# Fitting a minibinder to a DUF4325 domain

The surface this binder covers is a patch of helices and neighboring loops, rich in arginine and lysine, on a DUF4325 domain-containing protein from Gammaproteobacteria. The binder has 73 residues and meets it mainly with its second and third helices.

Target: MNSHKTIPVTTEFHPRPKGRYAKDAPGCEKSSGEVFRKQCLVPALREFDSVLVDLTGYNRYGRSFLDEAFGGLISREHFTKAELDKKLTVKHDDVESFISIINERIISAEENRLKE

Starting binder: GPNFPRPTPASQRAVMRYIQRLGRRLERLQREGRLDRRRELARIDRIQEELERLGYPKELIDKLDFIAEMIDQ

In silico complex, binder last:
Amino acid sequence: MNSHKTIPVTTEFHPRPKGRYAKDAPGCEKSSGEVFRKQCLVPALREFDSVLVDLTGYNRYGRSFLDEAFGGLISREHFTKAELDKKLTVKHDDVESFISIINERIISAEENRLKE
Amino acid sequence: GPNFPRPTPASQRAVMRYIQRLGRRLERLQREGRLDRRRELARIDRIQEELERLGYPKELIDKLDFIAEMIDQ
Repeated sequence: MNSHKTIPVTTEFHPRPKGRYAKDAPGCEKSSGEVFRKQCLVPALREFDSVLVDLTGYNRYGRSFLDEAFGGLISREHFTKAELDKKLTVKHDDVESFISIINERIISAEENRLKE
Repeated sequence: GPNFPRPTPASQRAVMRYIQRLGRRLERLQREGRLDRRRELARIDRIQEELERLGYPKELIDKLDFIAEMIDQ
């Protein structure tokens, strides 16, 4: 059976995601890429066959947030790019460049993983 | 544009000073109503990407996100 989860980031996680690590600044313990990865992404990827992350609703994601949340799936949580290609889809209805950044950070993390 | 060298302690300090100057300049332009926000955000993204490619520490590169947030109301 194929199970599926959609994560609407601005309503399920945080209306204005910000920061790389929980400790970066006040509020980042609820808004950061590290926290989003640990609380939302990893549990969904482990529980469901496929996960759609919908970033729509906020247009000011920082590069550090996206890198820690998505690149961190490989560098911190030890997923492989092959697994993510199978299970993870990310969209933003208004800003395609966030998808380009996410893809680039995943590729970079995979390259580093393969180098050991 | 300027080429960043491979990271050494000296070049990391120079990049930090560059980031600080950029932040002050962009803050001033924003205060004066003269900031081209889209262009400067794109420039910040390209700087971050290049510093990442060269292997500069994430802590240093992440300072550019705070500048981007400052100018991107």

All structures and effects on binding here come from computer prediction, and none has been measured. Each design changes the template, meaning the best binder so far.

## 1. D45Y

D45Y is predicted to bind more loosely than the template. On the binder's second helix, D45 forms a salt bridge with target R63. Tyrosine removes that charge and adds bulk, and the model finds no reliable placement for the binder.

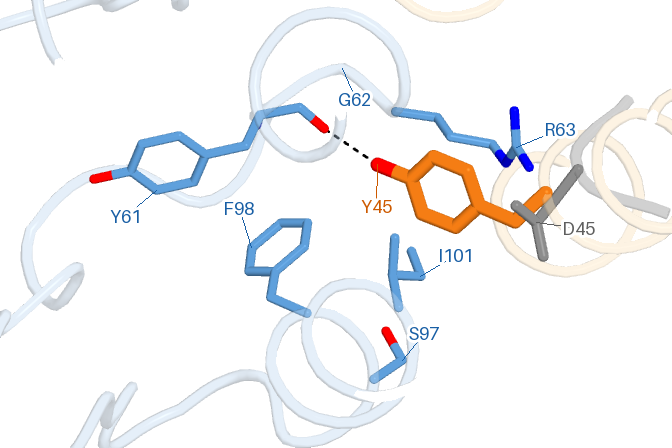
D45Y near target R63, S97 and F98, with the old side chain gray, the new one orange and target residues blue. Here and below, any dashes link polar atoms that lie close in one sampled model; the text counts only contacts that most of the models share.

## 2. D65M

Modelled with the target, D65M seems a much weaker binder. D65, on the third helix, hydrogen bonds to target S64, including its backbone. Methionine cannot stand in for that carboxylate, which may explain why no convincing complex emerges.

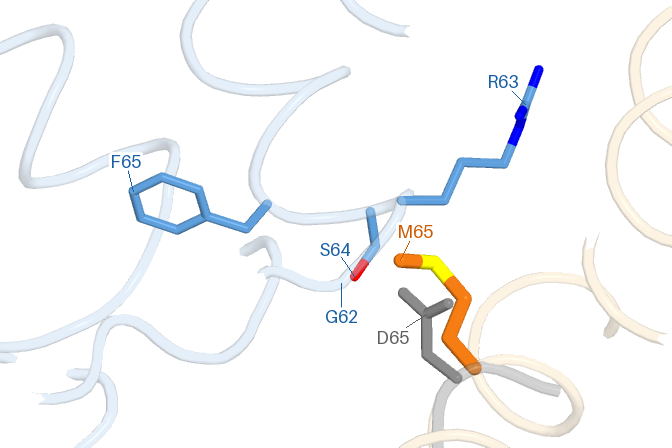
D65M overlaid on the template's pose, beside target G62, R63 and S64.

## 3. E52D

My read on E52D: probably no real difference in predicted affinity. The shorter acid keeps the second helix's salt bridges to target R63 and R105. It gives up packing against R63 but also escapes the nearby negative charges of target D67 and E104, plausibly an even trade. The template stays.

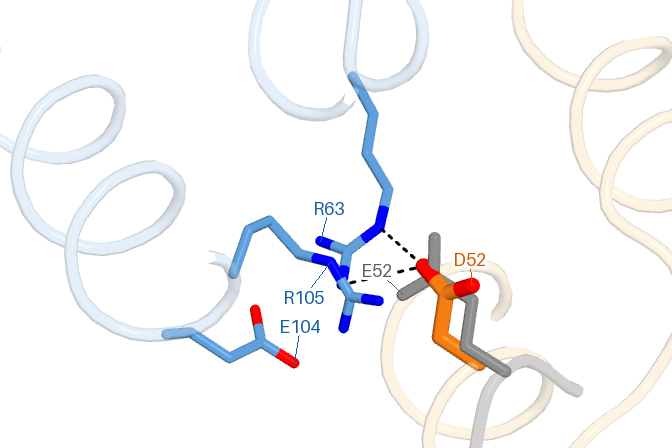
E52D with target R63, E104 and R105.

## 4. K58E + D62A + E69W + D72Q

The predicted consequence of K58E + D62A + E69W + D72Q is a large loss, with no dependable pose. In the template, these third-helix residues form salt bridges with target D67, R20, K18 and R60, respectively. Removing all four may be too much, though no single change can be blamed.

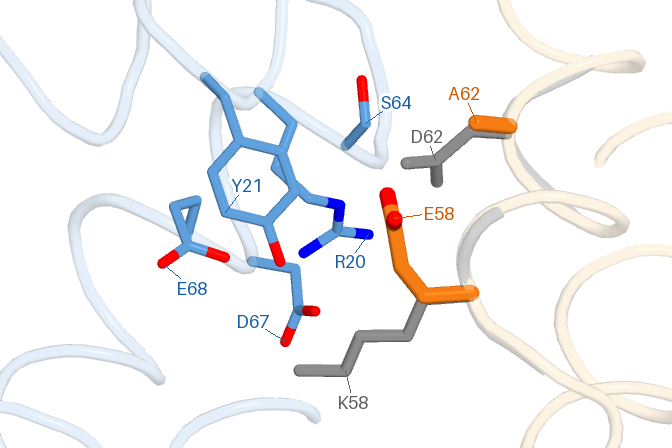
K58E and D62A laid onto the template's pose, near target R20, S64 and D67.

## 5. E52A

E52A is likely a major setback. E52 both lies against target R63 and R105 and pairs with their charges. Alanine offers no charge and very little surface, so it may leave too little to hold either arginine. The binder's position becomes uncertain.

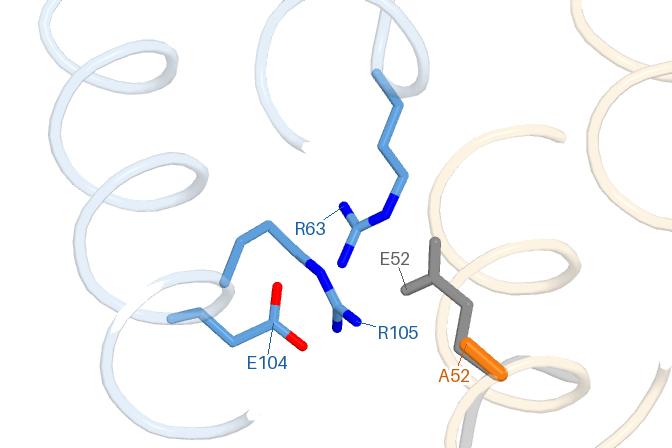
E52A superimposed on the template's pose, with target R63 and R105.

## 6. D45S + K58H + E69R + D72E

D45S + K58H + E69R + D72E is expected to lower affinity. S45 keeps only a hydrogen bond to target R63, while H58 and E72 rest against target R20 and R60 without salt bridges. R69 gains hydrogen bonds to target Y58 and the R60 backbone, but loses the pairing with K18 and brings positive charge near R60. The new bonds apparently do not repay the lost charge pairs.

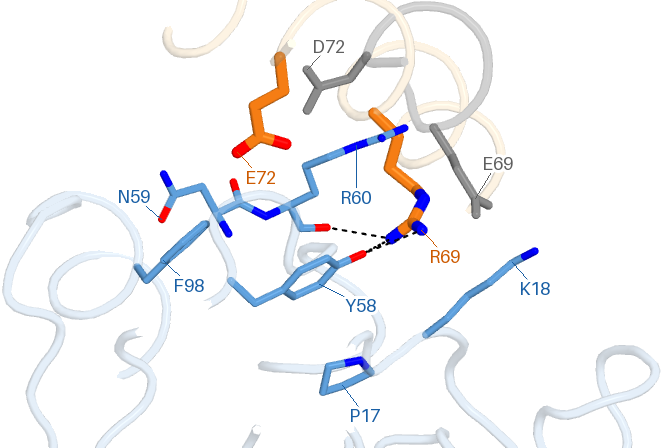
E69R and D72E beside target K18, Y58 and R60.

## 7. E52V + K58D + E69W

E52V + K58D + E69W is predicted to bind more tightly than the template. K58 sat against target R20, positive beside positive, and D58 turns that into a salt bridge, although it now lies near the like-charged target D67. V52 and W69 give up salt bridges but still pack against target R63 and K18, whose long carbon stems can suit greasy partners.

The binder shifts: its I61 meets target R63, D65 bonds to that residue's backbone, and D45 loses its bridge there. All three changes enter the template, sharing the credit.

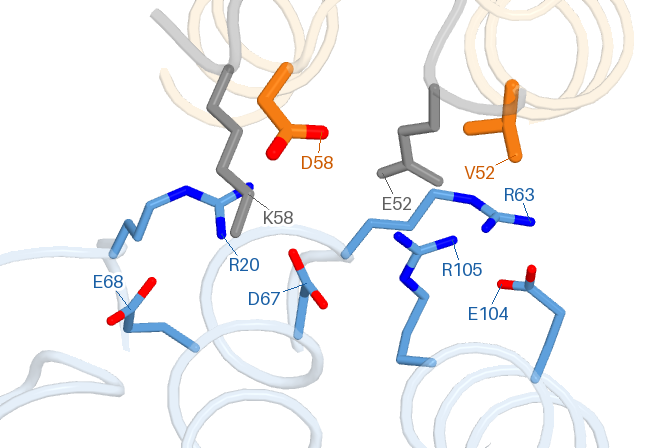
K58D and E52V among target R20, R63, D67 and R105.

## 8. D45S

In the modelled complex, D45S seems a weaker binder. The current template has D45 paired with target R60. Serine makes no lasting contact, presumably because it is too short to reach a partner.

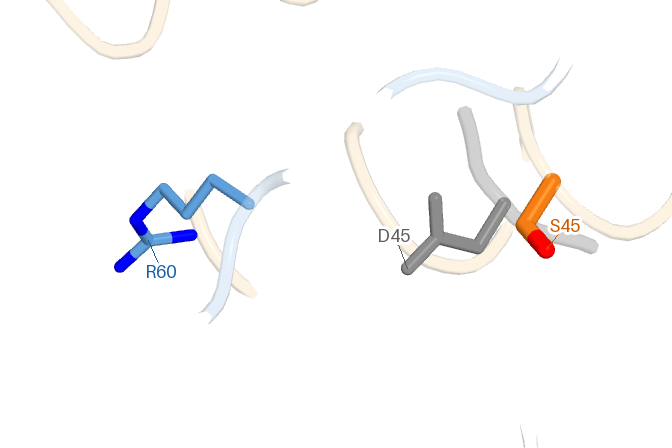
D45S and target R60.

## 9. L41V + D58F + D62Y

For L41V + D58F + D62Y, I read a steep drop in predicted affinity, with no trustworthy pose. Aromatic rings replace both acids that bridge to target R20, and valine shortens the second-helix residue touching target R60. Leaving R20 without its charge partners is a plausible cause.

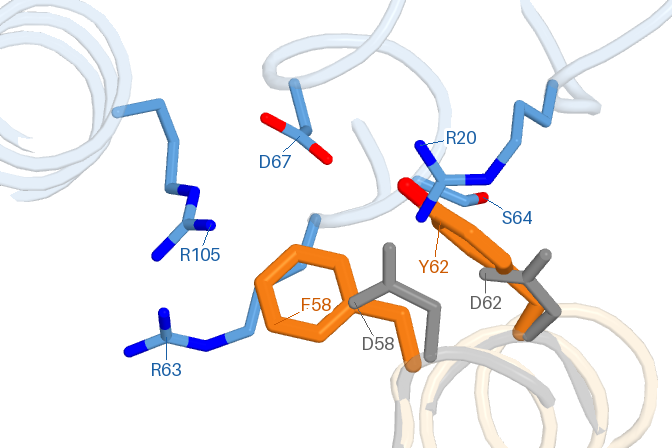
D62Y and D58F placed on the template's pose, near target R20, S64 and D67.

## 10. L41M + D65I + F66I + D72V

L41M + D65I + F66I + D72V gives a large predicted loss, and the complex is poorly defined. L41 and D72 rested on target R60, while F66 only grazed target A25. My main suspect is D65I, which removes hydrogen bonds to target R63 and S64 and echoes D65M.

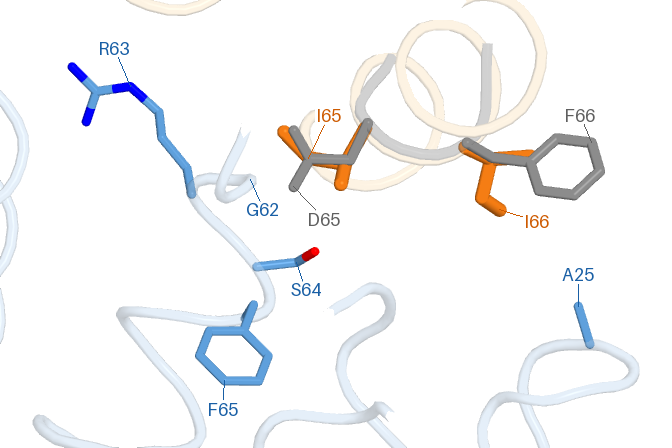
D65I and F66I overlaid on the template's pose, with target A25, R63 and S64.

## 11. R37P + L41F + D45Q + E49N

R37P + L41F + D45Q + E49N is likely an improvement. The binder shifts again, and its second helix reaches more of the target. Where leucine touched R60, F41 also meets the aromatic target residues Y61 and F98. Q45 trades the R60 salt bridge for a hydrogen bond to target S97 and packing on I101.

N49 hydrogen bonds to target R63, which glutamate hardly touched, and P37 just brushes R60, where arginine had no steady contact. The broader fit may explain the gain, and all four changes carry forward.

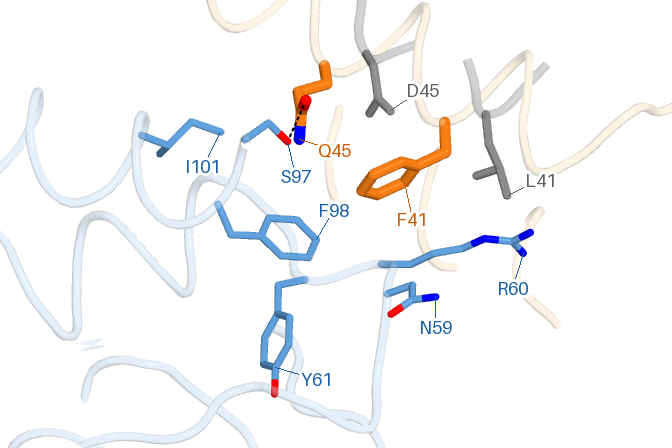
L41F and D45Q against target R60, Y61, S97, F98 and I101.

## 12. R38W + D58F + D62T

R38W + D58F + D62T is predicted to cut affinity sharply, leaving no credible pose. R38 only skimmed target R60, but D58 and D62 both bridged to target R20, with D58 now reaching R105 too. As in design 9, losing this acidic pair is the natural suspect.

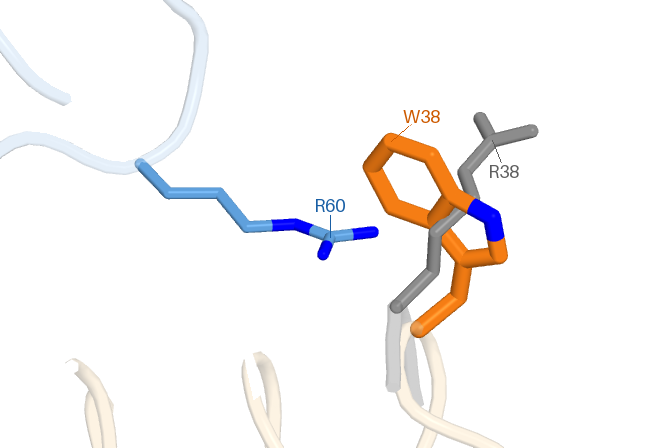
R38W laid onto the template's pose, near target R60.

## 13. E40N

E40N is expected to bind more tightly and becomes the template. Neither glutamate nor asparagine at this second-helix position touches the target consistently, so the contacts do not explain the gain.

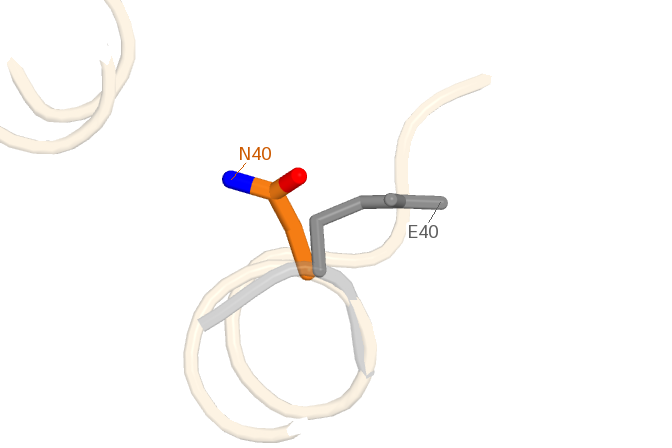
E40N, with no target residue close enough to draw.

## 14. P5E + F41Q + V52E + W69E

As modelled, P5E + F41Q + V52E + W69E looks far weaker. Q41 swaps the ring's packing on target R60, Y61 and F98 for a hydrogen bond to the target N59 backbone. E52 regains a bridge to target R105, E69 keeps target K18 but loses A25, and loop position 5 stays out of contact.

The binder moves, breaking the Q45 and N49 hydrogen bonds, and D58 exchanges target R105 for R63, which D62 also bridges. New charge pairs seem a poor substitute for the aromatic packing.

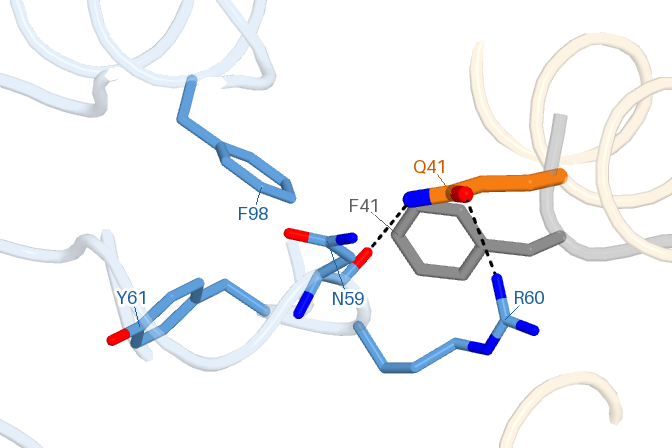
F41Q beside target N59, R60, Y61 and F98.

## 15. F41K + N49W + W69Q + D72R

My read on F41K + N49W + W69Q + D72R: a large loss in predicted affinity. The F41 and W69 rings go, as does N49's hydrogen bond to target R63. Positive charges replace both F41, beside target R60, and D72, which bridged target R16 and R60. Repulsion could contribute, but the pose is too uncertain to tell.

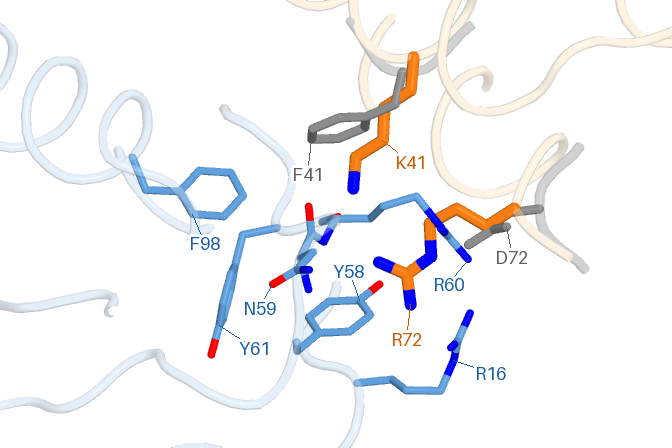
D72R and F41K superimposed on the template's pose, near target R16, R60, Y61 and F98.

## 16. F41E + V52D + W69F

The computed result of F41E + V52D + W69F is a large loss. E41 hardly reaches target R60 and leaves Y61 and F98, while F69 holds target K18 but not A25. D52 bridges target R63 and R105, though close to the negative E104. The binder shifts and Q45 loses target S97 and I101. Again, added salt bridges do not appear to make up for lost packing.

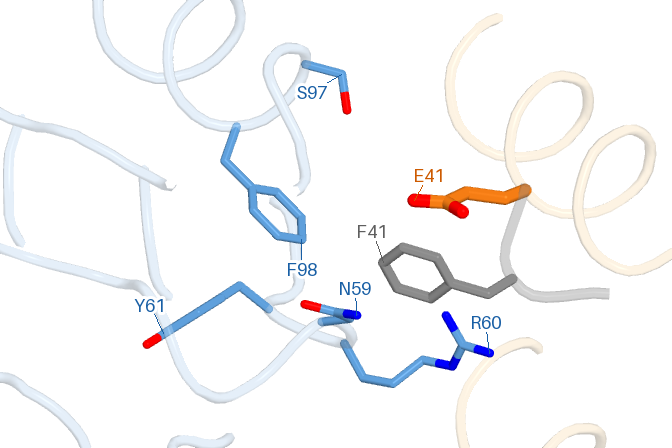
F41E with target R60, Y61 and F98.

## 17. F41L + D58E + D62E + D65E

F41L + D58E + D62E + D65E is likely a severe setback, with no reliable pose. Each acid keeps its charge but grows by one carbon, which may spoil the fit around target R20 and S64. Leucine also removes the ring that met target Y61 and F98, so the two effects cannot be separated.

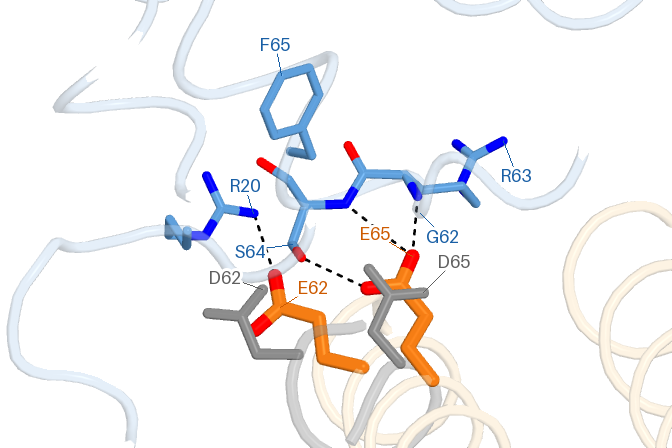
D65E and D62E near target R20, R63 and S64.

## 18. D72R

D72R is expected to lower affinity. At the end of the third helix, D72 bridges target R16 and R60. Arginine still lies against R60 and adds a hydrogen bond to target Y58, but it now faces two like charges, which probably outweighs that bond.

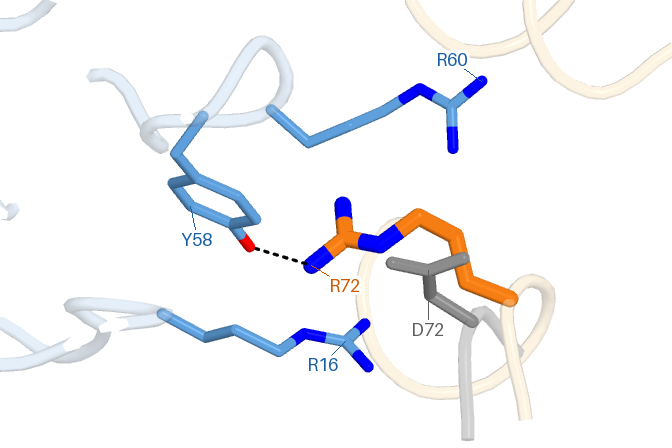
D72R among target R16, Y58 and R60.

## What this target wants

The best binder is design 13, which combines R37P + E40N + L41F + D45Q + E49N + E52V + K58D + E69W. It is predicted to bind far better than the starting sequence, with a confidently modelled interface.

Final binder: GPNFPRPTPASQRAVMRYIQRLGRRLERLQREGRLDPRRNFARIQRIQNELVRLGYPDELIDKLDFIAWMIDQ

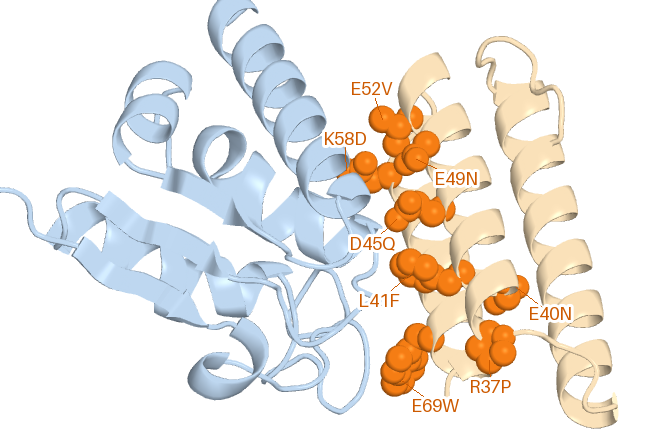
The final complex, with the target pale blue, the binder pale orange and side chains that differ from the start as orange spheres.

On the binder's third helix, the predictions favor aspartates: D58 and D62 for target R20, D65 for the backbone of target R63 and S64, and D72 for target R16 and R60. Alongside them, I61 packs on target R63, and W69 covers target K18 and A25.

On the second helix, they favor shape and neutral hydrogen bonds. F41 lies against target R60, Y61 and F98, Q45 reaches target S97 and I101, and Q48, N49 and V52 gather around target R63. Most of these choices were tested in groups, so their individual value is uncertain, and the predicted benefit of N40 is unexplained.

The predictions argue against hydrophobic replacements for D65, removing both acids at 58 and 62, a positive charge at 72, and very small side chains at 45 or 52. Every design that gives up F41 also fares much worse, even with extra salt bridges, so this positively charged surface seems to need close packing as well as well-placed acids.